An antibody Fv against a NifU C-terminal domain protein

A lone arginine stood out among the aspartates and glutamates of this largely helical binding site. It belonged to the target, a NIF system FeS cluster assembly NifU C-terminal domain-containing protein from the PVC group. All structures and outcomes here came from computation rather than experiment.

Target sequence: MTDQEILDALEVIMDDEVSPALASHGGGGVITKVEAGVVYIELEGGCKGCPGARMTMKNGIESLFKERVPAVKEVVDDTDHF

Starting Fv: VH: QVQLQESGPGLVKPSETLSLTCTVSGFSKSERSWHWVRQAPGKGLEWLGVISRRGKTPYNTPFTSRLTISVDTSKNQFSLKLSSVTAADTAVYYCARRPYNSGGHWGQGTLVTVSS VL: EIVLTQSPDFQSVTPKEKVTITCRASQSVSDYLHWYQQKPDQSPKLLIKHATTLESGIPSRFSGSGSGTDFTLTINSLEAEDAATYYCQQTFLWPYTFGQGTKLEIK

Computed backbone of the complex, before any changes:
């Protein structure tokens, strides 16, 4: 799969599955890019300000993405860009 | 209260292009993924494809060369075009939002007949 | 692509009896298997998501079980209104696919 194919697949999974789950806990998230099988995300809302909760969500999202799109190598949380 | 409504010609000639529009109301953001599913008379459900706000995804394998799904975010609409149709493309066509999750919606469906 | 095979294709059943419909996947879909009910001239209606989770507003006589390749939809104590066609769908891998359907009729 190309990086664009990975992004397209994960956008549907993000919208149909991840975003509803994050919203139920007062949070949100977006995929910012995919490069060489590495997926970059930004987390929002209630998830953003707690490092422990943010890590748990990132790990959960990574596990889900790897299960659903085996070409995914890694998910990187890129939320803190000052 | 999200509502989906399919629209387009009910009759299309063989070899021409089937063109449908799904109009979304009750939802102010177009940042969602939208599915097309069809059902031939007396037959089962067939998933055609999905589009996200960032781009298209792979269509169902038989449709890869004939199907185009697009979105018009300014009109809260998304469309389906299926080229080179035959009688086998006669079906009820549905648009849907999150059909397999809570808060999902299906349109009412529109019958398209491919006939001379 | 992942083929879903339902059994039976058709079943005539008596009200208040237990009904079991199966869906077998050609490869594992984890728990990304969903069940729909469709009545004539209507859109499909989601019953069960992720193999076992009952959708809000669906009667508790409906239940789902299984994971991987073998899944079951159960209707405990069938009601007359349950006469419909039932479909399983997998959303694990592109392309998303449906089973061929199971039509239930009431005796």
């Amino acid at each position: 799969m190309t990086d664009q194919e990975i992004l397209d697949a994960l956008e549907v999974i993000m919208d149909d599955e991840v975003s509803p789950a994050l919203a139920s806990h007062g949070g949100g998230g977006v995929i910012t890019k995919v490069e060489a099988g590495v997926v970059y995300i930004e987390l929002e809302g209630g998830c953003k300000g707690c490092p422990g909760a943010r890590m748990t969500m990132k790990n959960g999202i990574e596990s889900l993405f790897k299960e659903r799109v085996p070409a995914v190598k890694e998910v990187v949380d890129d939320t803190d860009h000052f | 209260q999200v509502q989906l409504q399919e629209s387009g010609p009910g009759l299309v000639k063989p070899s021409e292009t089937l063109s449908l529009t799904c109009t979304v109301s009750g939802f102010s953001k177009s940042e969602r993924s939208w599915h097309w599913v069809r059902q031939a008379p007396g037959k089962g459900l067939e998933w055609l494809g999905v589009i996200s706000r960032r781009g298209k995804t792979p269509y169902n394998t038989p449709f890869t060369s004939r199907l185009t799904i697009s979105v018009d975010t300014s009109k809260n609409q998304f469309s389906l075009k299926l080229s080179s149709v035959t009688a086998a493309d006669t079906a009820v066509y549905y648009c849907a939002r999150r059909p397999y999750n809570s808060g999902g919606h299906w349109g009412q469906g529109t019958l398209v007949t491919v006939s001379s | 692509e992942i083929v879903l095979t339902q059994s039976p294709d058709f079943q005539s059943v008596t009200p208040k009896e237990k009904v079991t419909i199966t869906c077998r996947a050609s490869q594992s879909v984890s728990d990304y298997l969903h069940w729909y009910q469709q009545k004539p001239d209507q859109s499909p209606k989601l019953l069960i998501k992720h193999a076992t989770t009952l959708e809000s507003g669906i009667p508790s006589r409906f239940s789902g079980s299984g994971s991987g390749t073998d899944f079951t939809l159960t209707i405990n104590s069938l009601e007359a209104e349950d006469a419909a066609t039932y479909y399983c769908q997998q959303t694990f891998l592109w392309p998303y696919t449906f089973g061929q359907g199971t039509k239930l009729e009431i005796k």

Numbering is sequential along each chain, not by an antibody scheme, and binder residues are marked heavy or light. In the starting model, the heavy loops faced target D8, E11, V12, D15, D16 and E17, while the light chain gathered around the arginine, target R68. Each variant was compared with the best design so far, called the template.

Heavy K56S replaced a CDR-H2 lysine that only grazed target D8. Predicted affinity increased relative to the starting design. The serine hydrogen-bonded to target D8 and lay against D8 and E11, so a short polar group probably fitted this helix better than a long, flexible cation. This variant became the template.

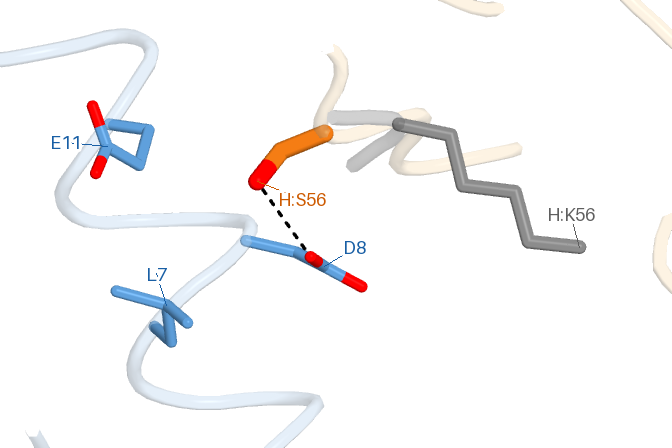
Heavy K56S, with the old side chain in gray, the new one in orange, and target L7, D8 and E11 in blue. In every panel, a dashed line is a polar contact in that particular model; the description keeps to bonds found in a majority of the models.

Heavy R54F/light Y32W changed both chains. The arginine had held target E11 by a salt bridge and the backbone of target I31 by a hydrogen bond, and the tyrosine had rested on target R68. The pair likely disfavored complex formation, and strongly. No reliable pose emerged, so neither substitution could be singled out.

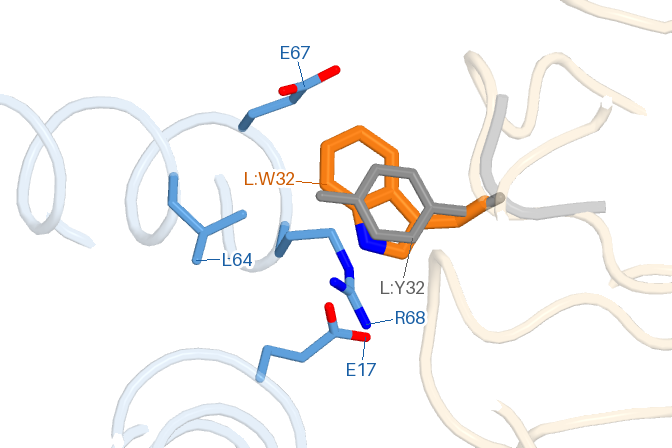
Light Y32W with target E17, L64, E67 and R68.

Light Y32R altered only that CDR-L1 tyrosine beside target R68. Under this variant, interaction with the target was predicted to be disfavored. The new arginine formed a salt bridge with target E17 but also came close to R68, where repulsion may have outweighed the gain.

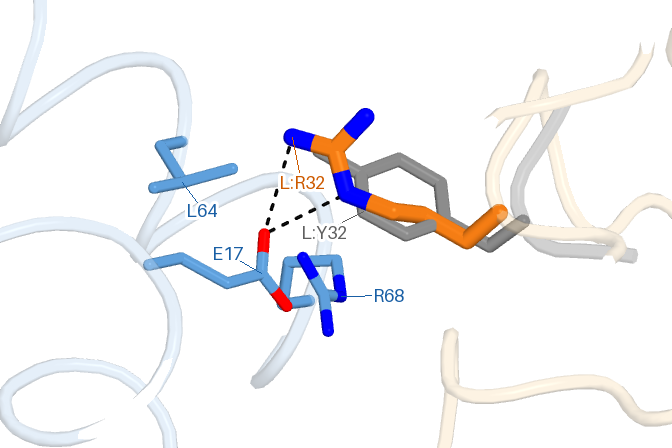
Light Y32R with target E17, L64 and R68.

Heavy S33N enlarged a CDR-H1 serine that touched target D15 and bonded to D16 through both backbone and side chain. The template remained the better predicted binder. Asparagine kept the other contacts but lost the backbone hydrogen bond, suggesting that a small residue let the loop sit closer.

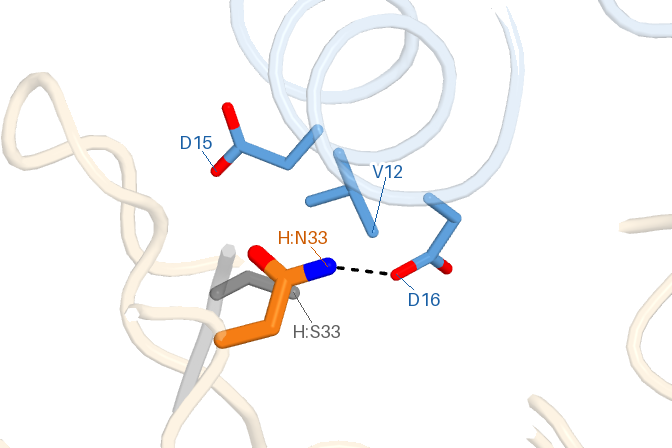
Heavy S33N near target V12, D15 and D16.

Light F92E replaced a CDR-L3 phenylalanine that lay across target E67 and R68. Modelled engagement of the target waned sharply. The backbone hydrogen bond to target R68 survived, but the packing against it disappeared, and the new carboxylate sat near target E67, which probably repelled it.

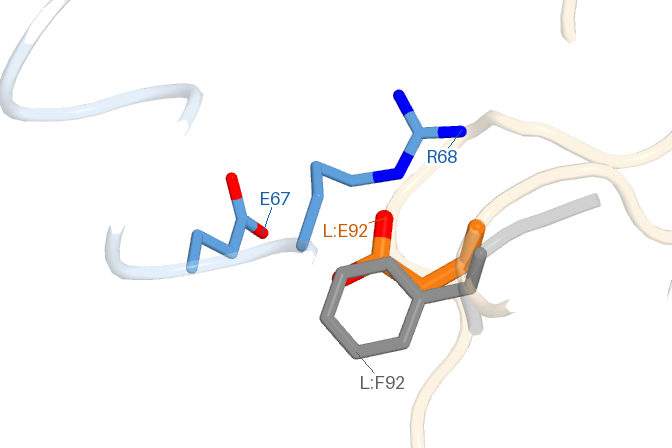
Light F92E beside target E67 and R68.

Heavy R53H exchanged a CDR-H2 arginine that held target D15 by a salt bridge and a backbone hydrogen bond. Computed affinity roughly matched that of the template, which was retained. Histidine kept the backbone bond, and its ring packed and hydrogen-bonded against target D15, perhaps making up for the salt bridge.

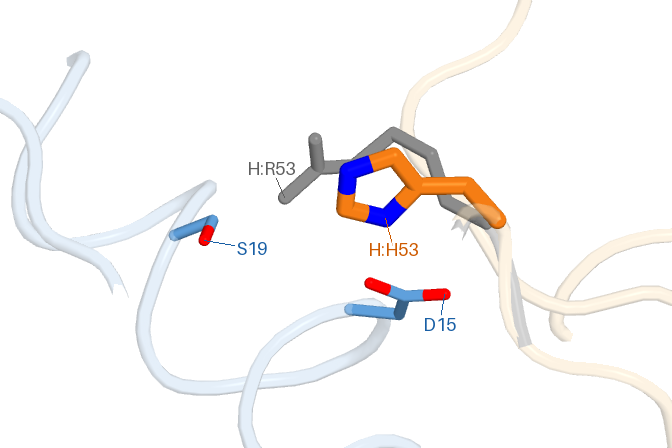
Heavy R53H with target D15 and S19.

Heavy R53I/heavy S56R replaced both the arginine at target D15 and the serine bonded to target D8. The combination likely disfavored complex formation by a wide margin. The complex could not be modelled with confidence, leaving no contacts to explain the result.

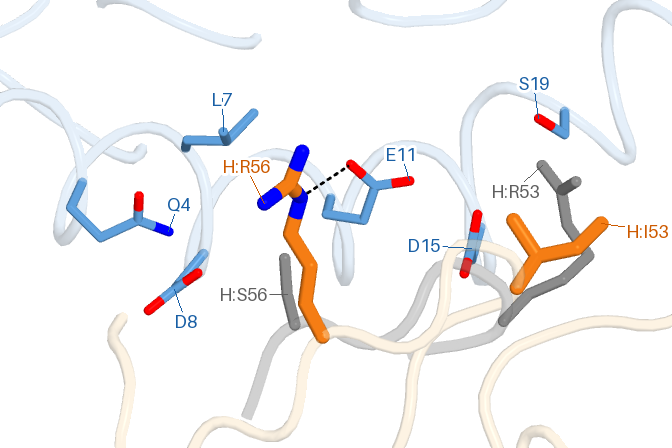
Heavy R53I/heavy S56R with target Q4, L7, D8, E11, D15 and S19.

Heavy S52H put a ring in place of a CDR-H2 serine nestled against target E11. Interaction with the target was expected to be strongly disfavored. Histidine may have been too bulky so near the helix, although without a trustworthy pose this remained conjecture.

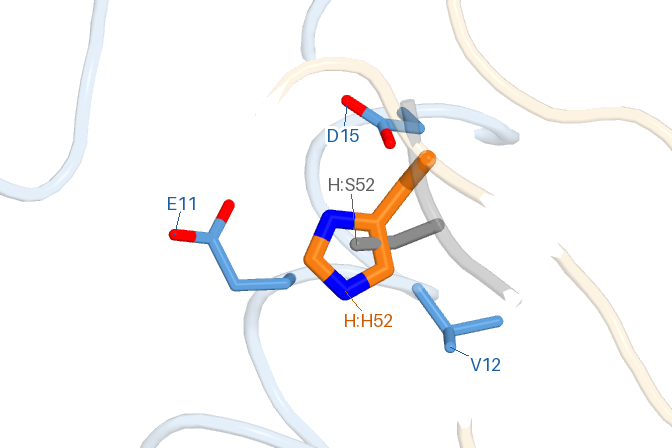
Heavy S52H near target E11, V12 and D15.

Heavy R53L removed the charge that paired with target D15. The template was about matched as a predicted binder and stayed in place. Leucine kept only the backbone hydrogen bond to target D15, which implied that the salt bridge contributed little, as is common for ion pairs exposed to water.

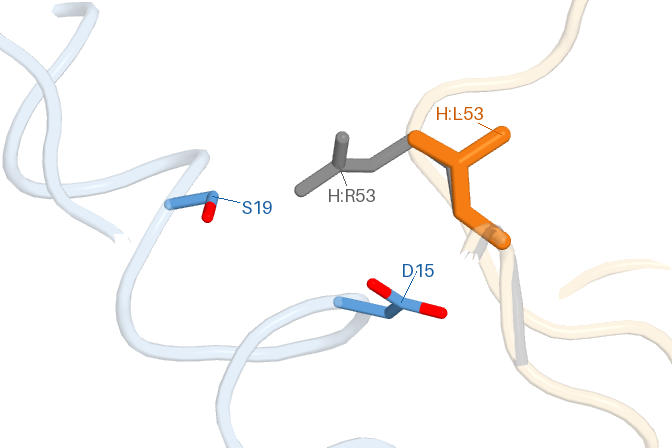
Heavy R53L with target D15 and S19.

Light T91S removed a methyl group from a CDR-L3 residue whose backbone bonded to target R68. Predicted engagement persisted essentially unchanged, and the substitution was not kept. Serine made the same bond, so the methyl appeared dispensable.

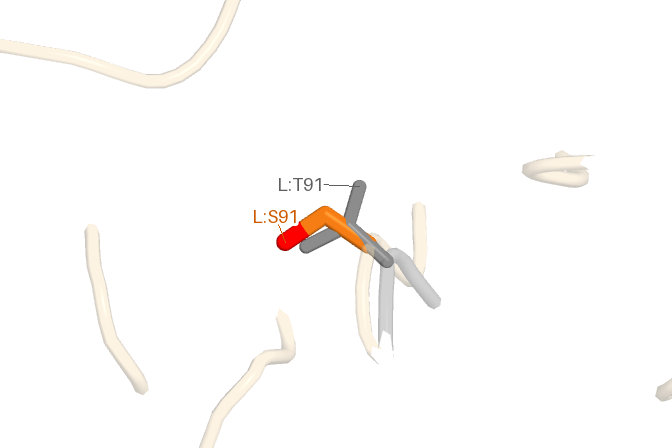
Light T91S, with no target residue near enough to be drawn.

Heavy R54Y/heavy S56V replaced the arginine linking target E11 and I31, along with the serine at target D8. Predicted affinity decreased relative to the template. Tyrosine leaned on target L7 and E11, valine hardly reached D8, and the pose shifted, moving heavy R53 from target D15 to E11. The lost polar bonds probably mattered, but the two substitutions could not be separated.

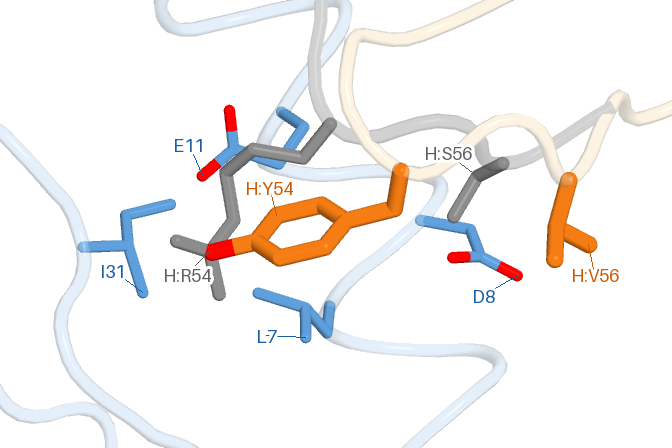
Heavy R54Y/heavy S56V with target L7, D8, E11 and I31.

Heavy R53N/light F92W changed the arginine paired with target D15 and the ring covering target E67 and R68. Together they likely disfavored complex formation. Both backbone hydrogen bonds persisted, and tryptophan covered the same residues. The salt bridge to target D15 was gone, but leucine had shed it without cost, so the contacts did not readily explain the decline.

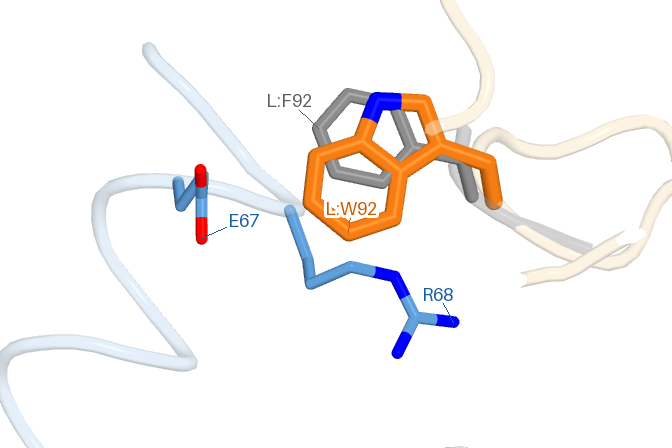
Light F92W beside target E67 and R68.

Heavy R32S/light W94L shortened two large residues. In the template, the CDR-H1 arginine touched target P20 and the CDR-L3 tryptophan had no consistent partner. Under this variant, interaction was predicted to be favored. Leucine settled against target A9, while serine only brushed target D15. A better fit to a small nonpolar patch was one possible cause, though neither substitution was tested alone. Both entered the template.

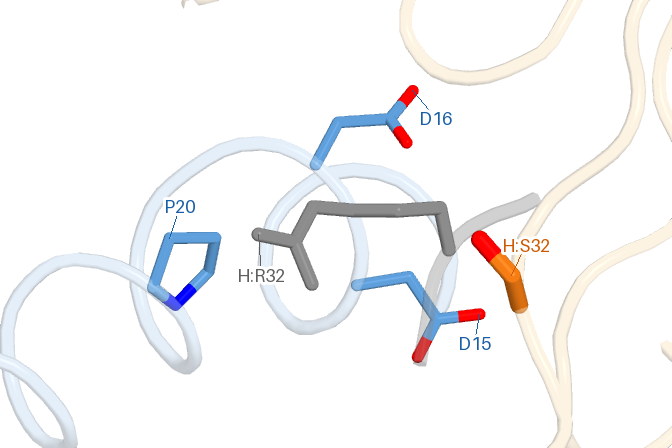
Heavy R32S near target D15, D16 and P20.

Light F92D put a short acid in place of the phenylalanine on target E67 and R68. The new template was roughly matched as a modelled binder and was retained. Aspartate traded the packing and backbone bond for a salt bridge with target R68. Its shorter reach may have spared it the repulsion from target E67 inferred for glutamate, although the two were tested on different templates.

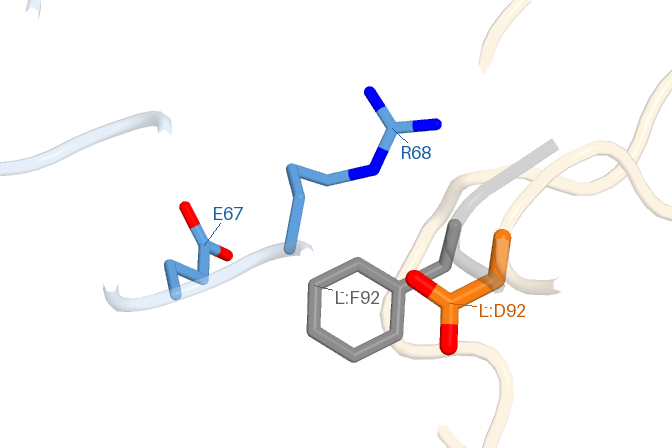
Light F92D beside target E67 and R68.

Heavy S56R/light Y96I replaced the serine bonded to target D8 and a CDR-L3 tyrosine that skimmed target V12 and R68. Computed engagement waned. Arginine gained a salt bridge to target D8 and a hydrogen bond to Q4, but isoleucine found no stable contact, and heavy V50 and heavy P58 left target V12. The new polar bonds perhaps failed to repay that lost packing.

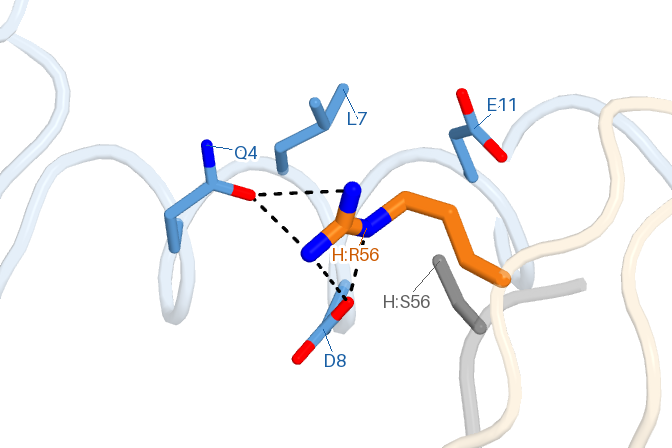
Heavy S56R with target Q4, L7, D8 and E11.

Heavy S33H/light F92N changed the serine now bonded to target D15 and the phenylalanine over target E67 and R68. Predicted affinity fell far below that of the template. Histidine touched target D15 without bonding to it, asparagine scarcely met target R68, and heavy R54 lost its bonds to target E11 and I31. Loosening both chains at once plausibly accounted for the size of the drop.

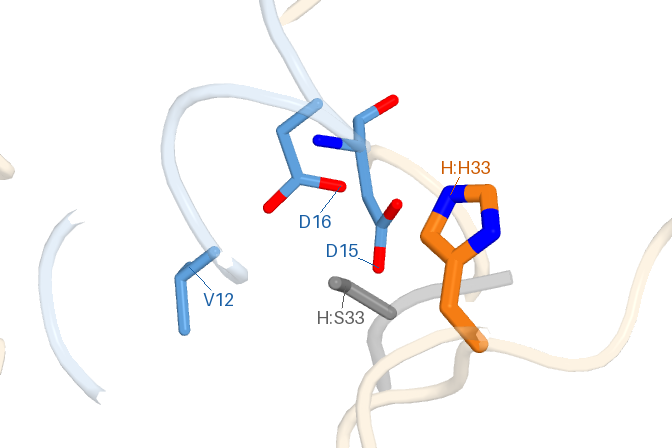
Heavy S33H near target V12, D15 and D16.

Heavy R54H altered only the arginine that reached target E11 and the I31 backbone. It likely left complex formation about unaffected and was not carried forward. Histidine gave up target I31 but packed and hydrogen-bonded against E11, suggesting that a polar partner for this glutamate sufficed.

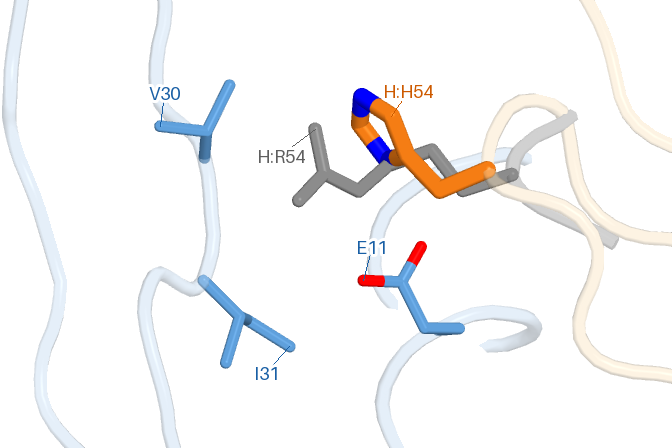
Heavy R54H with target E11, V30 and I31.

Heavy P58V replaced a CDR-H2 proline that rested on target D8 and V12. The template was outperformed as a predicted binder, and the substitution was kept. Valine stayed on target D8, while light L94 took up contact with target V12. Removing the rigid proline may have let the two chains settle better around the helix.

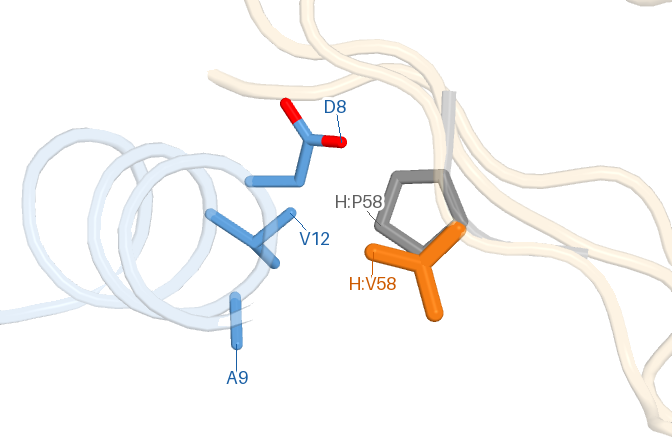
Heavy P58V near target D8, A9 and V12.

The best design overall was heavy R32S/heavy K56S/heavy P58V/light W94L. It had a confidently modelled interface and was predicted to bind far better than the starting Fv.

Final Fv: VH: QVQLQESGPGLVKPSETLSLTCTVSGFSKSESSWHWVRQAPGKGLEWLGVISRRGSTVYNTPFTSRLTISVDTSKNQFSLKLSSVTAADTAVYYCARRPYNSGGHWGQGTLVTVSS VL: EIVLTQSPDFQSVTPKEKVTITCRASQSVSDYLHWYQQKPDQSPKLLIKHATTLESGIPSRFSGSGSGTDFTLTINSLEAEDAATYYCQQTFLLPYTFGQGTKLEIK

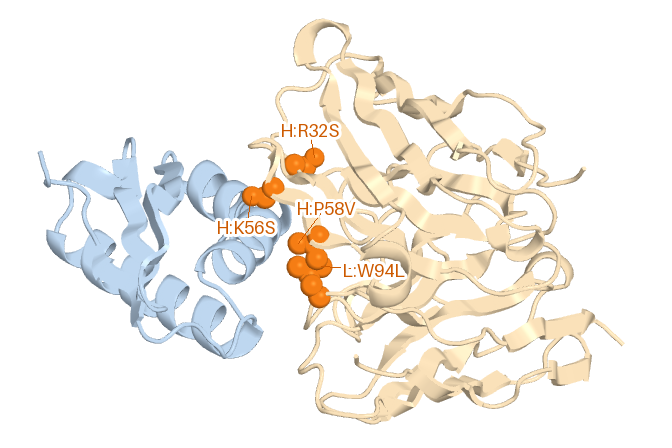
The whole final complex, with the target in pale blue, the binder in pale orange and the side chains that differ from the start as orange spheres.

Along the target's acidic helix, the predictions favored small residues close to the surface: serine at heavy 56 for target D8, at heavy 52 for target E11, and at heavy 33 for target D15 and D16. Heavy 54 suited a polar partner for target E11, either arginine or histidine, whereas heavy 53 held target D15 through its backbone and accepted arginine, histidine or leucine. Heavy H35, heavy R98 and heavy N101 also contacted target D16 but were never varied. Modest aliphatic side chains at heavy 50, heavy 58 and light 94 covered target D8, A9 and V12 in the best design.

Around target R68, the predictions favored tyrosine at light 32 and phenylalanine at light 92, where aspartate was also tolerated, with the light 91 backbone supplying a hydrogen bond. They argued against arginine at light 32, glutamate at light 92 and larger residues at heavy 33 or 52, and every paired variant that gave up heavy S56 fared worse. On this acidic site, close fit appeared to count for more than added positive charge.